# Fitting a nanobody loop to a positively charged protein surface

Arginine and lysine make a demanding surface to bind. Their charged tips are well solvated, so a partner that displaces the water must offer something in return, while their long hydrocarbon stems can pack like nonpolar side chains. The site considered here, on the strands of a bacterial PilZ domain-containing protein, mixes these residues with hydrophobic ones.

Target sequence: MSSDSRFTNNGEINHRTKPRIYEPFPAKVRGVDTNGEAFRIETVIDNLSTGGVYLRLAQPVEQGAKLFIMIRLSTAKSDEMPAPRVAARGVVLRAEPQPDGVYGLAIAFTRHRFLES

Starting nanobody (VHH) sequence: DVQLVESGGGLVQPGGSLRLSCAASGRTSSIKAMGWFRQAPGKAREFVVAITSKGVTADAVSLEGRFTISRDNAKNTVYLQINSLRPEDTAVYYCASDNDDNLIDVEVLEFWDYWGQGTLVTVSS

Structure prediction before any mutation:
């Protein structure tokens, strides 16, 4: 006897949490700050999923700001062996100010590609 | 879907000039940026210049300003003016369109949504 249909609870929207990887992968971030100034910065991410990334920047960016993010999927400092990369366009969902003037950014990907390097 | 058709390529002498055209058709309202790329024999395809629907431009610094993009919105057409042509400018020139008006990642070829078939420019010495 199989279980009932997975749709018997259709009056409710089910949201699935995407798995997150908590690794400090190196990232390069490009964008425009709240003053309209272009920036390029190297950082590490806090975590990553297929739908987005959380990272911290010193640059003040607004909710809704568009960013380009390149993430190297390796924590090794050596480029002796190329590592896969994620190239992504993202949008800042929220910016969480920190006491030292750094901002924690939750970023949703609007487009991304896996690149072999 | 968007179709892009380049024209205007040909054989030119060093020091000359050339104007390429790229006409867009189909779902042109989705286009937020158009750009030019080139690929010399044996080389990777590289960014040349781009323009957004709002008129913002970006160009490759290595090309020393010899490449100028302009746009005719009524015709859904962009033009590439190439001045002071050099033999190293010999390449197939490609038009591309992007549904985002974001010029911060122009060199990421995978983000350009549609591509033309290219037009050959040969600069003979």
């Amino acid at each position: 006897m199989s279980s009932d249909s997975r749709f018997t609870n259709n009056g409710e929207i089910n949201h699935r949490t995407k798995p997150r990887i908590y690794e400090p992968f190196p990232a390069k971030v490009r964008g425009v700050d709240t003053n309209g100034e272009a920036f390029r910065i190297e950082t590490v991410i806090d975590n990553l999923s297929t739908g987005g990334v959380y990272l911290r920047l010193a640059q003040p960016v607004e909710q809704g700001a568009k960013l380009f993010i390149m993430i190297r999927l390796s924590t090794a400092k050596s480029d002796e062996m190329p590592a896969p990369r994620v190239a992504a366009r993202g949008v800042v969902l929220r910016a969480e100010p920190q006491p030292d003037g750094v901002y924690g950014l939750a970023i949703a990907f609007t487009r991304h590609r896996f690149l072999e390097s | 879907d968007v179709q892009l058709v380049e024209s205007g390529g040909g054989l030119v002498q060093p020091g000359g000039s050339l104007r390429l055209s790229c006409a867009a058709s189909g779902r042109t309202s989705s286009i937020k940026a158009m750009g030019w790329f080139r690929q010399a024999p044996g080389k990777a395809r590289e960014f040349v210049v781009a323009i957004t629907s709002k008129g913002v431009t970006a160009d490759a610094v290595s090309l020393e300003g010899r490449f100028t993009i302009s746009r005719d919105n009524a015709k859904n057409t962009v033009y590439l003016q190439i001045n002071s042509l050099r033999p190293e400018d010999t390449a197939v020139y490609y038009c591309a369109s992007d549904n985002d008006d974001n010029l911060i990642d122009v060199e990421v070829l995978e983000f350009w949504d549609y591509w033309g078939q290219g037009t050959l420019v040969t600069v003979s010495s």

Residues are numbered sequentially along each chain, without an antibody numbering scheme. All structures here are computed, and each effect on binding is a judgment drawn from a predicted interface, not a measurement.

The starting nanobody uses its third complementarity-determining loop, CDR3, to meet target residues that include the basic R30, K66, R89, R111 and R113 and the nonpolar L67, F68, A87 and A88. Each candidate is made from, and compared with, the best design so far, called the reference.

## 1. F111Q

Binder F111 lies against target F68, A87, A88, R89, R111, H112 and R113, and makes a backbone hydrogen bond to target R111. F111Q exchanges its ring for a polar amide.

In predicted binding, the F111Q variant is impaired, and the starting design remains the reference. The candidate has no reliably modelled placement, so its contacts cannot be read. Glutamine probably makes a poor substitute for a broad nonpolar face resting among alanines, an aromatic ring and arginine stems.

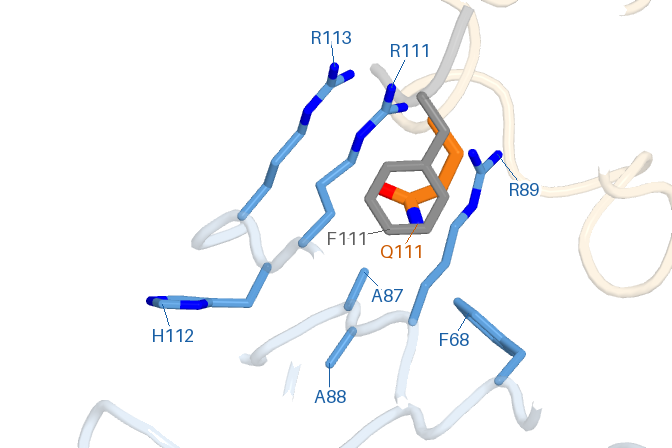
Binder F111Q is shown with target F68, A87, A88, R89 and R111 to R113, with the old side chain gray, the new one orange and target residues blue. In every panel, a dashed line is a polar contact in that particular model; the text goes by what most predictions agree on, which may be fewer bonds.

## 2. D98S

Binder D98 forms a salt bridge, a close pairing of opposite charges, with target R89. Serine is small and polar but neutral.

For D98S, the computed consequence is that binding worsens, so D98 stays. The modelled arrangement is uncertain, but a reasonable inference is that a hydroxyl cannot replace a carboxylate as the arginine's partner.

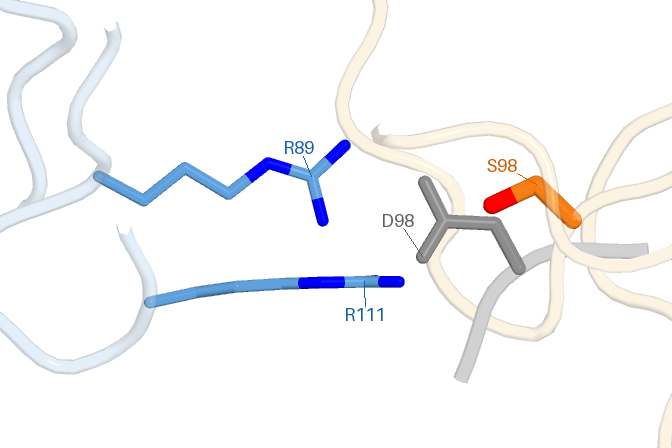
Binder D98S is shown with target R89 and R111.

## 3. F111E

F111E puts a negative charge where the binder's ring meets target F68, the two alanines and the surrounding arginines.

Relative to the reference, F111E is predicted to weaken the association greatly, and it is dropped. No trustworthy pose emerges. Although an acid might seem suited to so many arginines, this position likely needs nonpolar packing, and partly burying a carboxylate would carry a steep cost in lost hydration.

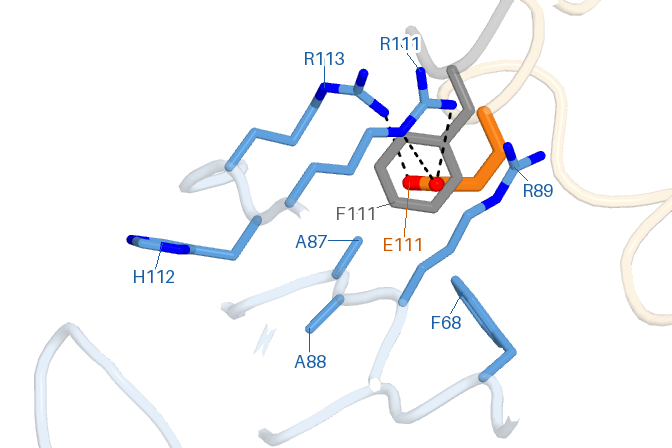
Binder F111E is shown among target F68, A87, A88, R89 and R111 to R113.

## 4. N99R

Binder N99 has no consistent contact with the target. N99R introduces a long, positive side chain between two of the loop's aspartates.

The N99R variant is improved in modelled binding and becomes the reference. R99 sits near the like charge of target R111. Elsewhere, binder D101 loses its salt bridge to target K66, and binder D105 stops packing against target R89. These contacts do not explain the gain, which a simple charge argument would have missed.

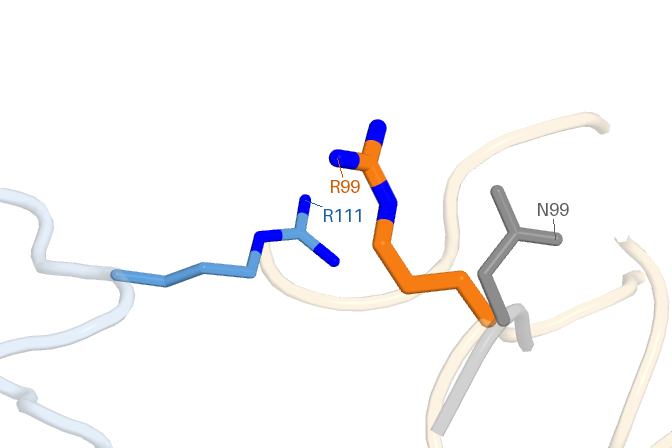
Binder N99R is shown beside target R111.

## 5. F111Y

F111Y keeps the binder ring that rests on target F68, A87, A88 and their neighbours, and adds a hydroxyl at its tip.

The expected consequence of F111Y is that binding worsens sharply, so phenylalanine is retained. The complex cannot be placed with confidence. The hydroxyl may lack room or a hydrogen-bonding partner. Together with glutamine and glutamate, tyrosine suggests that this position tolerates polarity poorly, even on an aromatic ring.

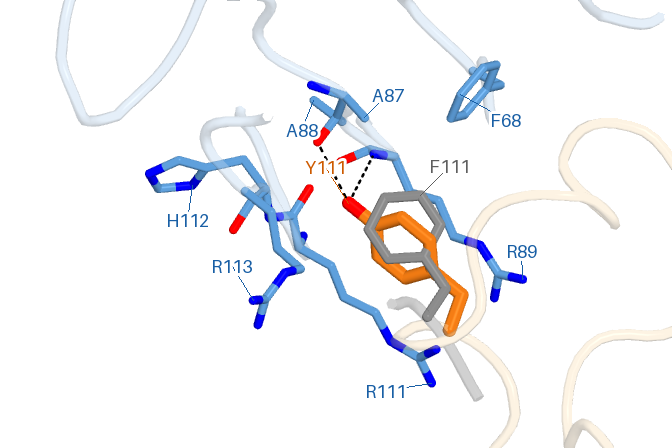
Binder F111Y is shown with target F68, A87, A88, R89 and R111 to R113.

## 6. I104W

Binder I104 touches target L67 and F68 and makes a backbone hydrogen bond to target R30. Tryptophan offers a much larger hydrophobic side chain.

Compared with the reference, I104W weakens the predicted association and is not kept. W104 preserves the hydrogen bond but lies against target G31 and V32 instead, and binder D100 no longer packs against target R89. The indole seems unable to fit where isoleucine does, and its alternative contacts apparently do not compensate.

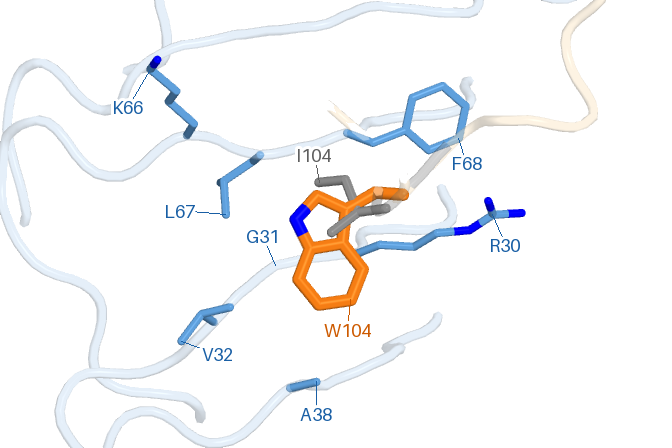
Binder I104W is shown with target R30, G31, V32, A38, K66, L67 and F68.

## 7. E110A

Binder E110 rests against target R113 and L115 without forming a salt bridge. E110A removes its charge and most of its length.

As far as computed binding goes, the E110A variant is essentially unchanged, and the reference keeps E110. A110 loses touch with L115 but still packs against R113 and makes a backbone hydrogen bond to it. The carboxylate therefore seems to contribute little, despite having an arginine nearby.

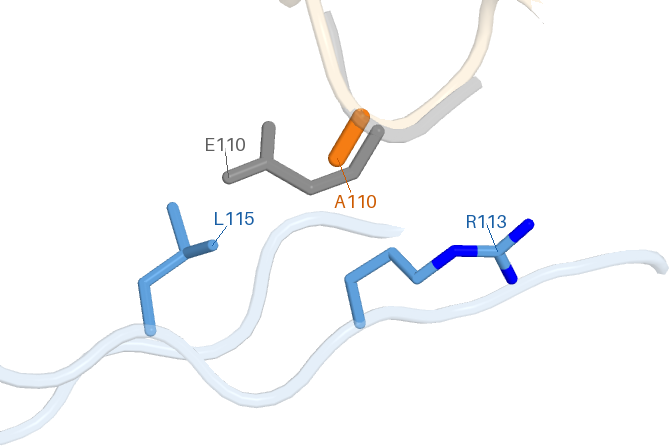
Binder E110A is shown with target R113 and L115.

## 8. E107D

Binder E107 forms a salt bridge with target R30. E107D keeps the charge and shortens the side chain by one methylene group.

With E107D, predicted binding improves, and the reference now carries N99R/E107D. D107 pairs with the same arginine, so the contacts alone do not account for the difference. The shorter side chain may give better geometry or surrender less flexibility on pairing.

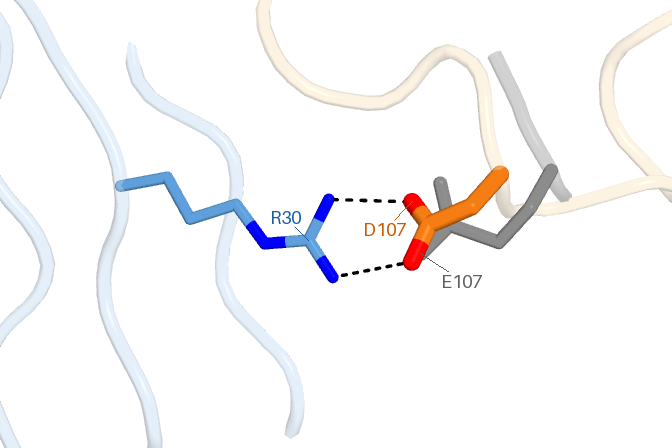
Binder E107D is shown beside target R30.

## 9. I104Q/D105E/F111L

All three binder positions touch target F68. I104 also contacts target R30 and L67, D105 forms a salt bridge with target R89, and F111 covers the patch around target A87 and A88. The mutations make the first polar, lengthen the second and remove the ring from the third.

Against the reference, I104Q/D105E/F111L greatly weakens the modelled association, and none is carried forward. There is no dependable structure to inspect. Disrupted packing around F68 is plausible, but the loss cannot be assigned to any one mutation.

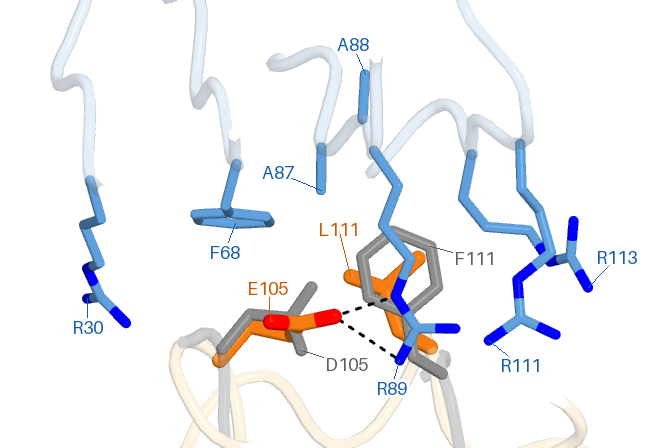
Binder F111L and D105E are shown with target R30, F68, A87, A88, R89, R111 and R113.

## 10. E110T

In the current reference, binder E110 makes a backbone hydrogen bond to target R113 and touches target L115. Threonine is shorter, branched and neutral.

In expected binding, the E110T variant is about the same, so the reference stands. T110 simply packs against R113. As with alanine, this suggests that a small neutral residue serves about as well as glutamate here.

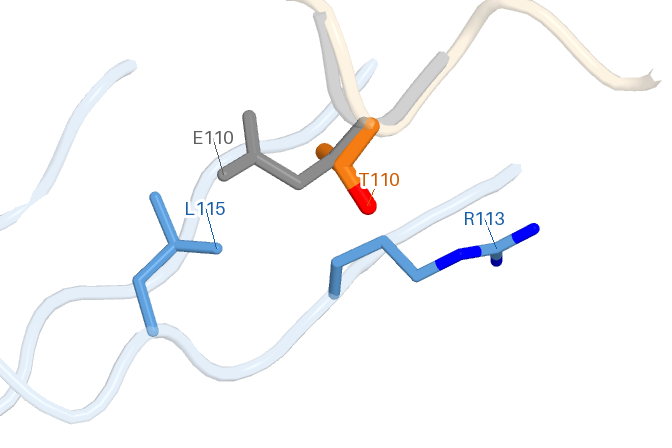
Binder E110T is shown with target R113 and L115.

## 11. D105Y

Binder D105 lies against target F68 while pairing with target R89. D105Y replaces the short acid with a bulky, neutral aromatic group.

The computed consequence of D105Y is much poorer binding, and aspartate stays. The candidate's position on the target is unresolved. Tyrosine could in principle stack with F68, but the lost charge, the added bulk or both probably outweigh any such benefit.

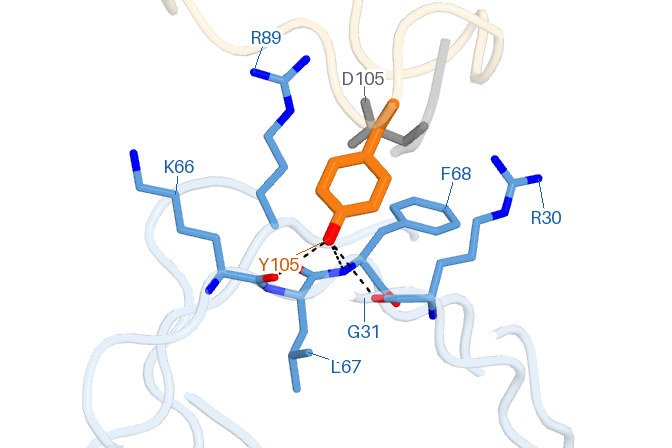
Binder D105Y is shown with target R30, G31, K66, L67, F68 and R89.

## 12. N102D/D105E/D107W

Binder N102 only grazes target R89, binder D105 contacts target F68 and R89, and binder D107 pairs with target R30. This candidate adds one acid, lengthens another and replaces the last with tryptophan.

Relative to the reference, N102D/D105E/D107W is predicted to weaken the association severely and is discarded. Its pose is too uncertain to interpret. Tryptophan cannot keep the salt bridge to R30, and a longer acid might sit badly at 105, but these effects are not separated.

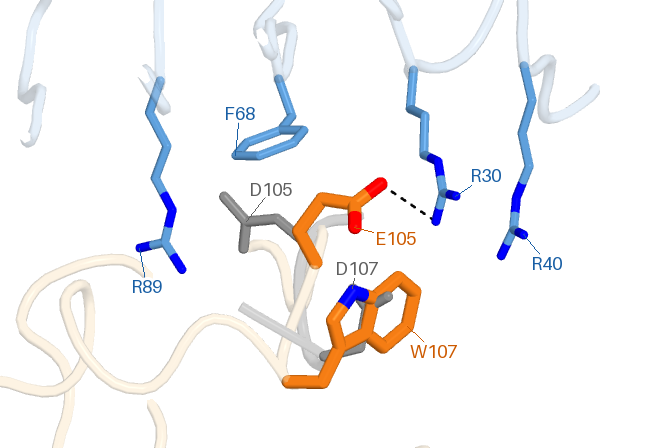
Binder D105E and D107W are shown with target R30, R40, F68 and R89.

## 13. R99K/D105E/F111L

Binder R99 now packs against target R111 despite their like charges, while binder D105 and F111 both engage target F68 and R89. Each mutation preserves a broad chemical class: basic, acidic or hydrophobic.

The R99K/D105E/F111L variant is strongly impaired in predicted binding, leaving the reference as it is. No credible arrangement is obtained. Shape and reach may matter as much as chemical class. D105E appears in each of the three combinations so far, but never alone, so its responsibility remains unproven.

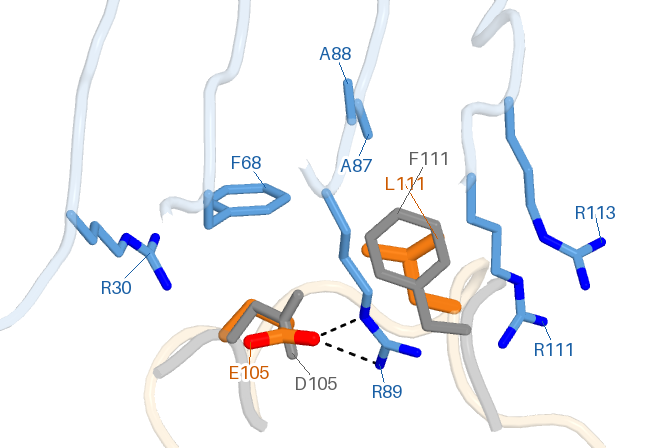
Binder F111L and D105E are shown among target R30, F68, A87, A88, R89, R111 and R113.

## 14. S53R/N102S/E110T

Binder S53, in CDR2, has no persistent target contact. Binder N102 brushes target R89, and binder E110 contacts target R113 and L115. The mutations add a positive charge outside CDR3 and shorten two side chains within it.

For S53R/N102S/E110T, modelled binding improves, and all three enter the reference. R53 still has no steady partner, S102 lightly touches target K66, and T110 packs against target R113.

Other contacts shift too. Binder D100 switches its salt bridge from target R89 to K66, binder D101 regains its bridge to K66, and binder I104 adds contact with target G31. Meanwhile, target R111 loses its packing with binder R99 and a salt bridge it had with binder D98. This rearrangement may underlie the gain. E110T alone is about neutral, which points to the other mutations or to the combination, without singling one out.

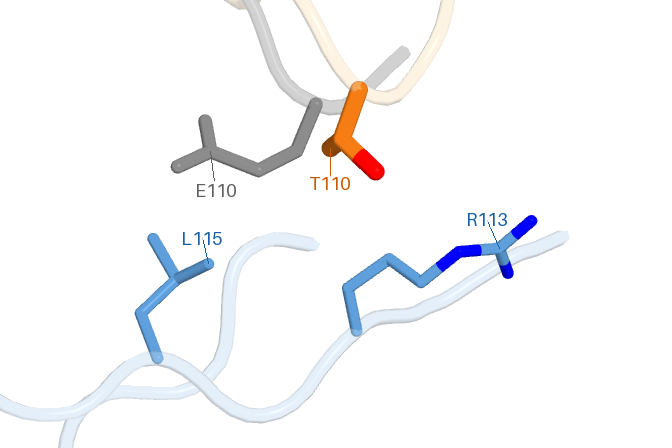
Binder E110T is shown beside target R113 and L115.

## 15. I104V

Binder I104 now lies against target G31, L67 and F68, with its backbone hydrogen bond to target R30 intact. Valine keeps the branching but has one carbon fewer.

Compared with the reference, I104V weakens the computed association, so isoleucine stays. V104 keeps the hydrogen bond and packs against R30 and G31, but no longer reaches L67 or F68. Tryptophan loses those same partners, suggesting that isoleucine's value lies in fitting against them.

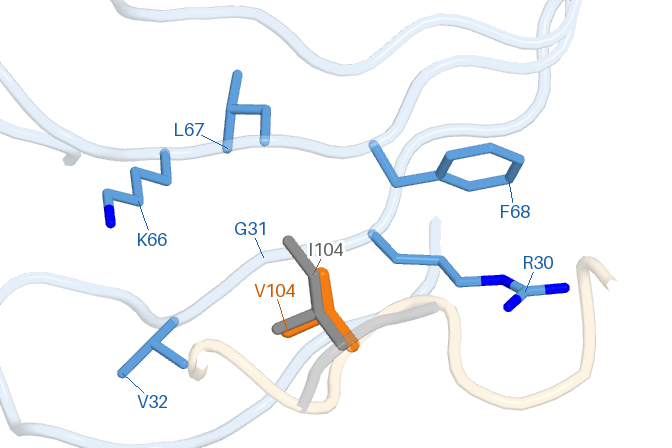
Binder I104V is shown with target R30, G31, V32, K66, L67 and F68.

## The resulting design and what the target wants

The best design is candidate 14, which carries S53R/N99R/N102S/E107D/E110T relative to the start. It is predicted to bind far better than the starting nanobody, and its interface is modelled with confidence.

Final sequence: DVQLVESGGGLVQPGGSLRLSCAASGRTSSIKAMGWFRQAPGKAREFVVAITRKGVTADAVSLEGRFTISRDNAKNTVYLQINSLRPEDTAVYYCASDRDDSLIDVDVLTFWDYWGQGTLVTVSS

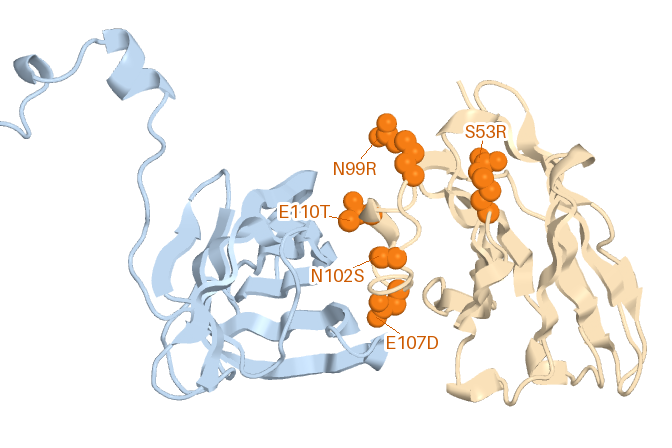
The whole final complex is shown with the target pale blue, the binder pale orange and the side chains that differ from the start as orange spheres.

The predictions favor a closely fitted nonpolar centre, with binder I104, V108 and F111 gathered on target F68. Phenylalanine is preferred at 111, where it also covers target A87 and A88, and isoleucine at 104, where it also reaches target L67. V108 is never varied, so its requirements are untested.

Around that centre, they favor short acids placed against particular basic residues: binder D98 and D105 with target R89, and binder D107 with target R30. Binder D100 and D101 pair with target K66 and binder D113 with target R111, although no mutation tests them. Position 110 accepts small neutral residues. Arginine is favored over asparagine at 99 for unclear reasons, and R53 and S102 are supported only as part of a combination.

The changes to avoid, according to these predictions, are added polarity at 111, a bulkier or shorter side chain at 104, and trading the acids at 98 or 105 for neutral residues like those tried. Negative charge appears to help on this basic surface only where it can pair with a partner and leave the nonpolar packing intact.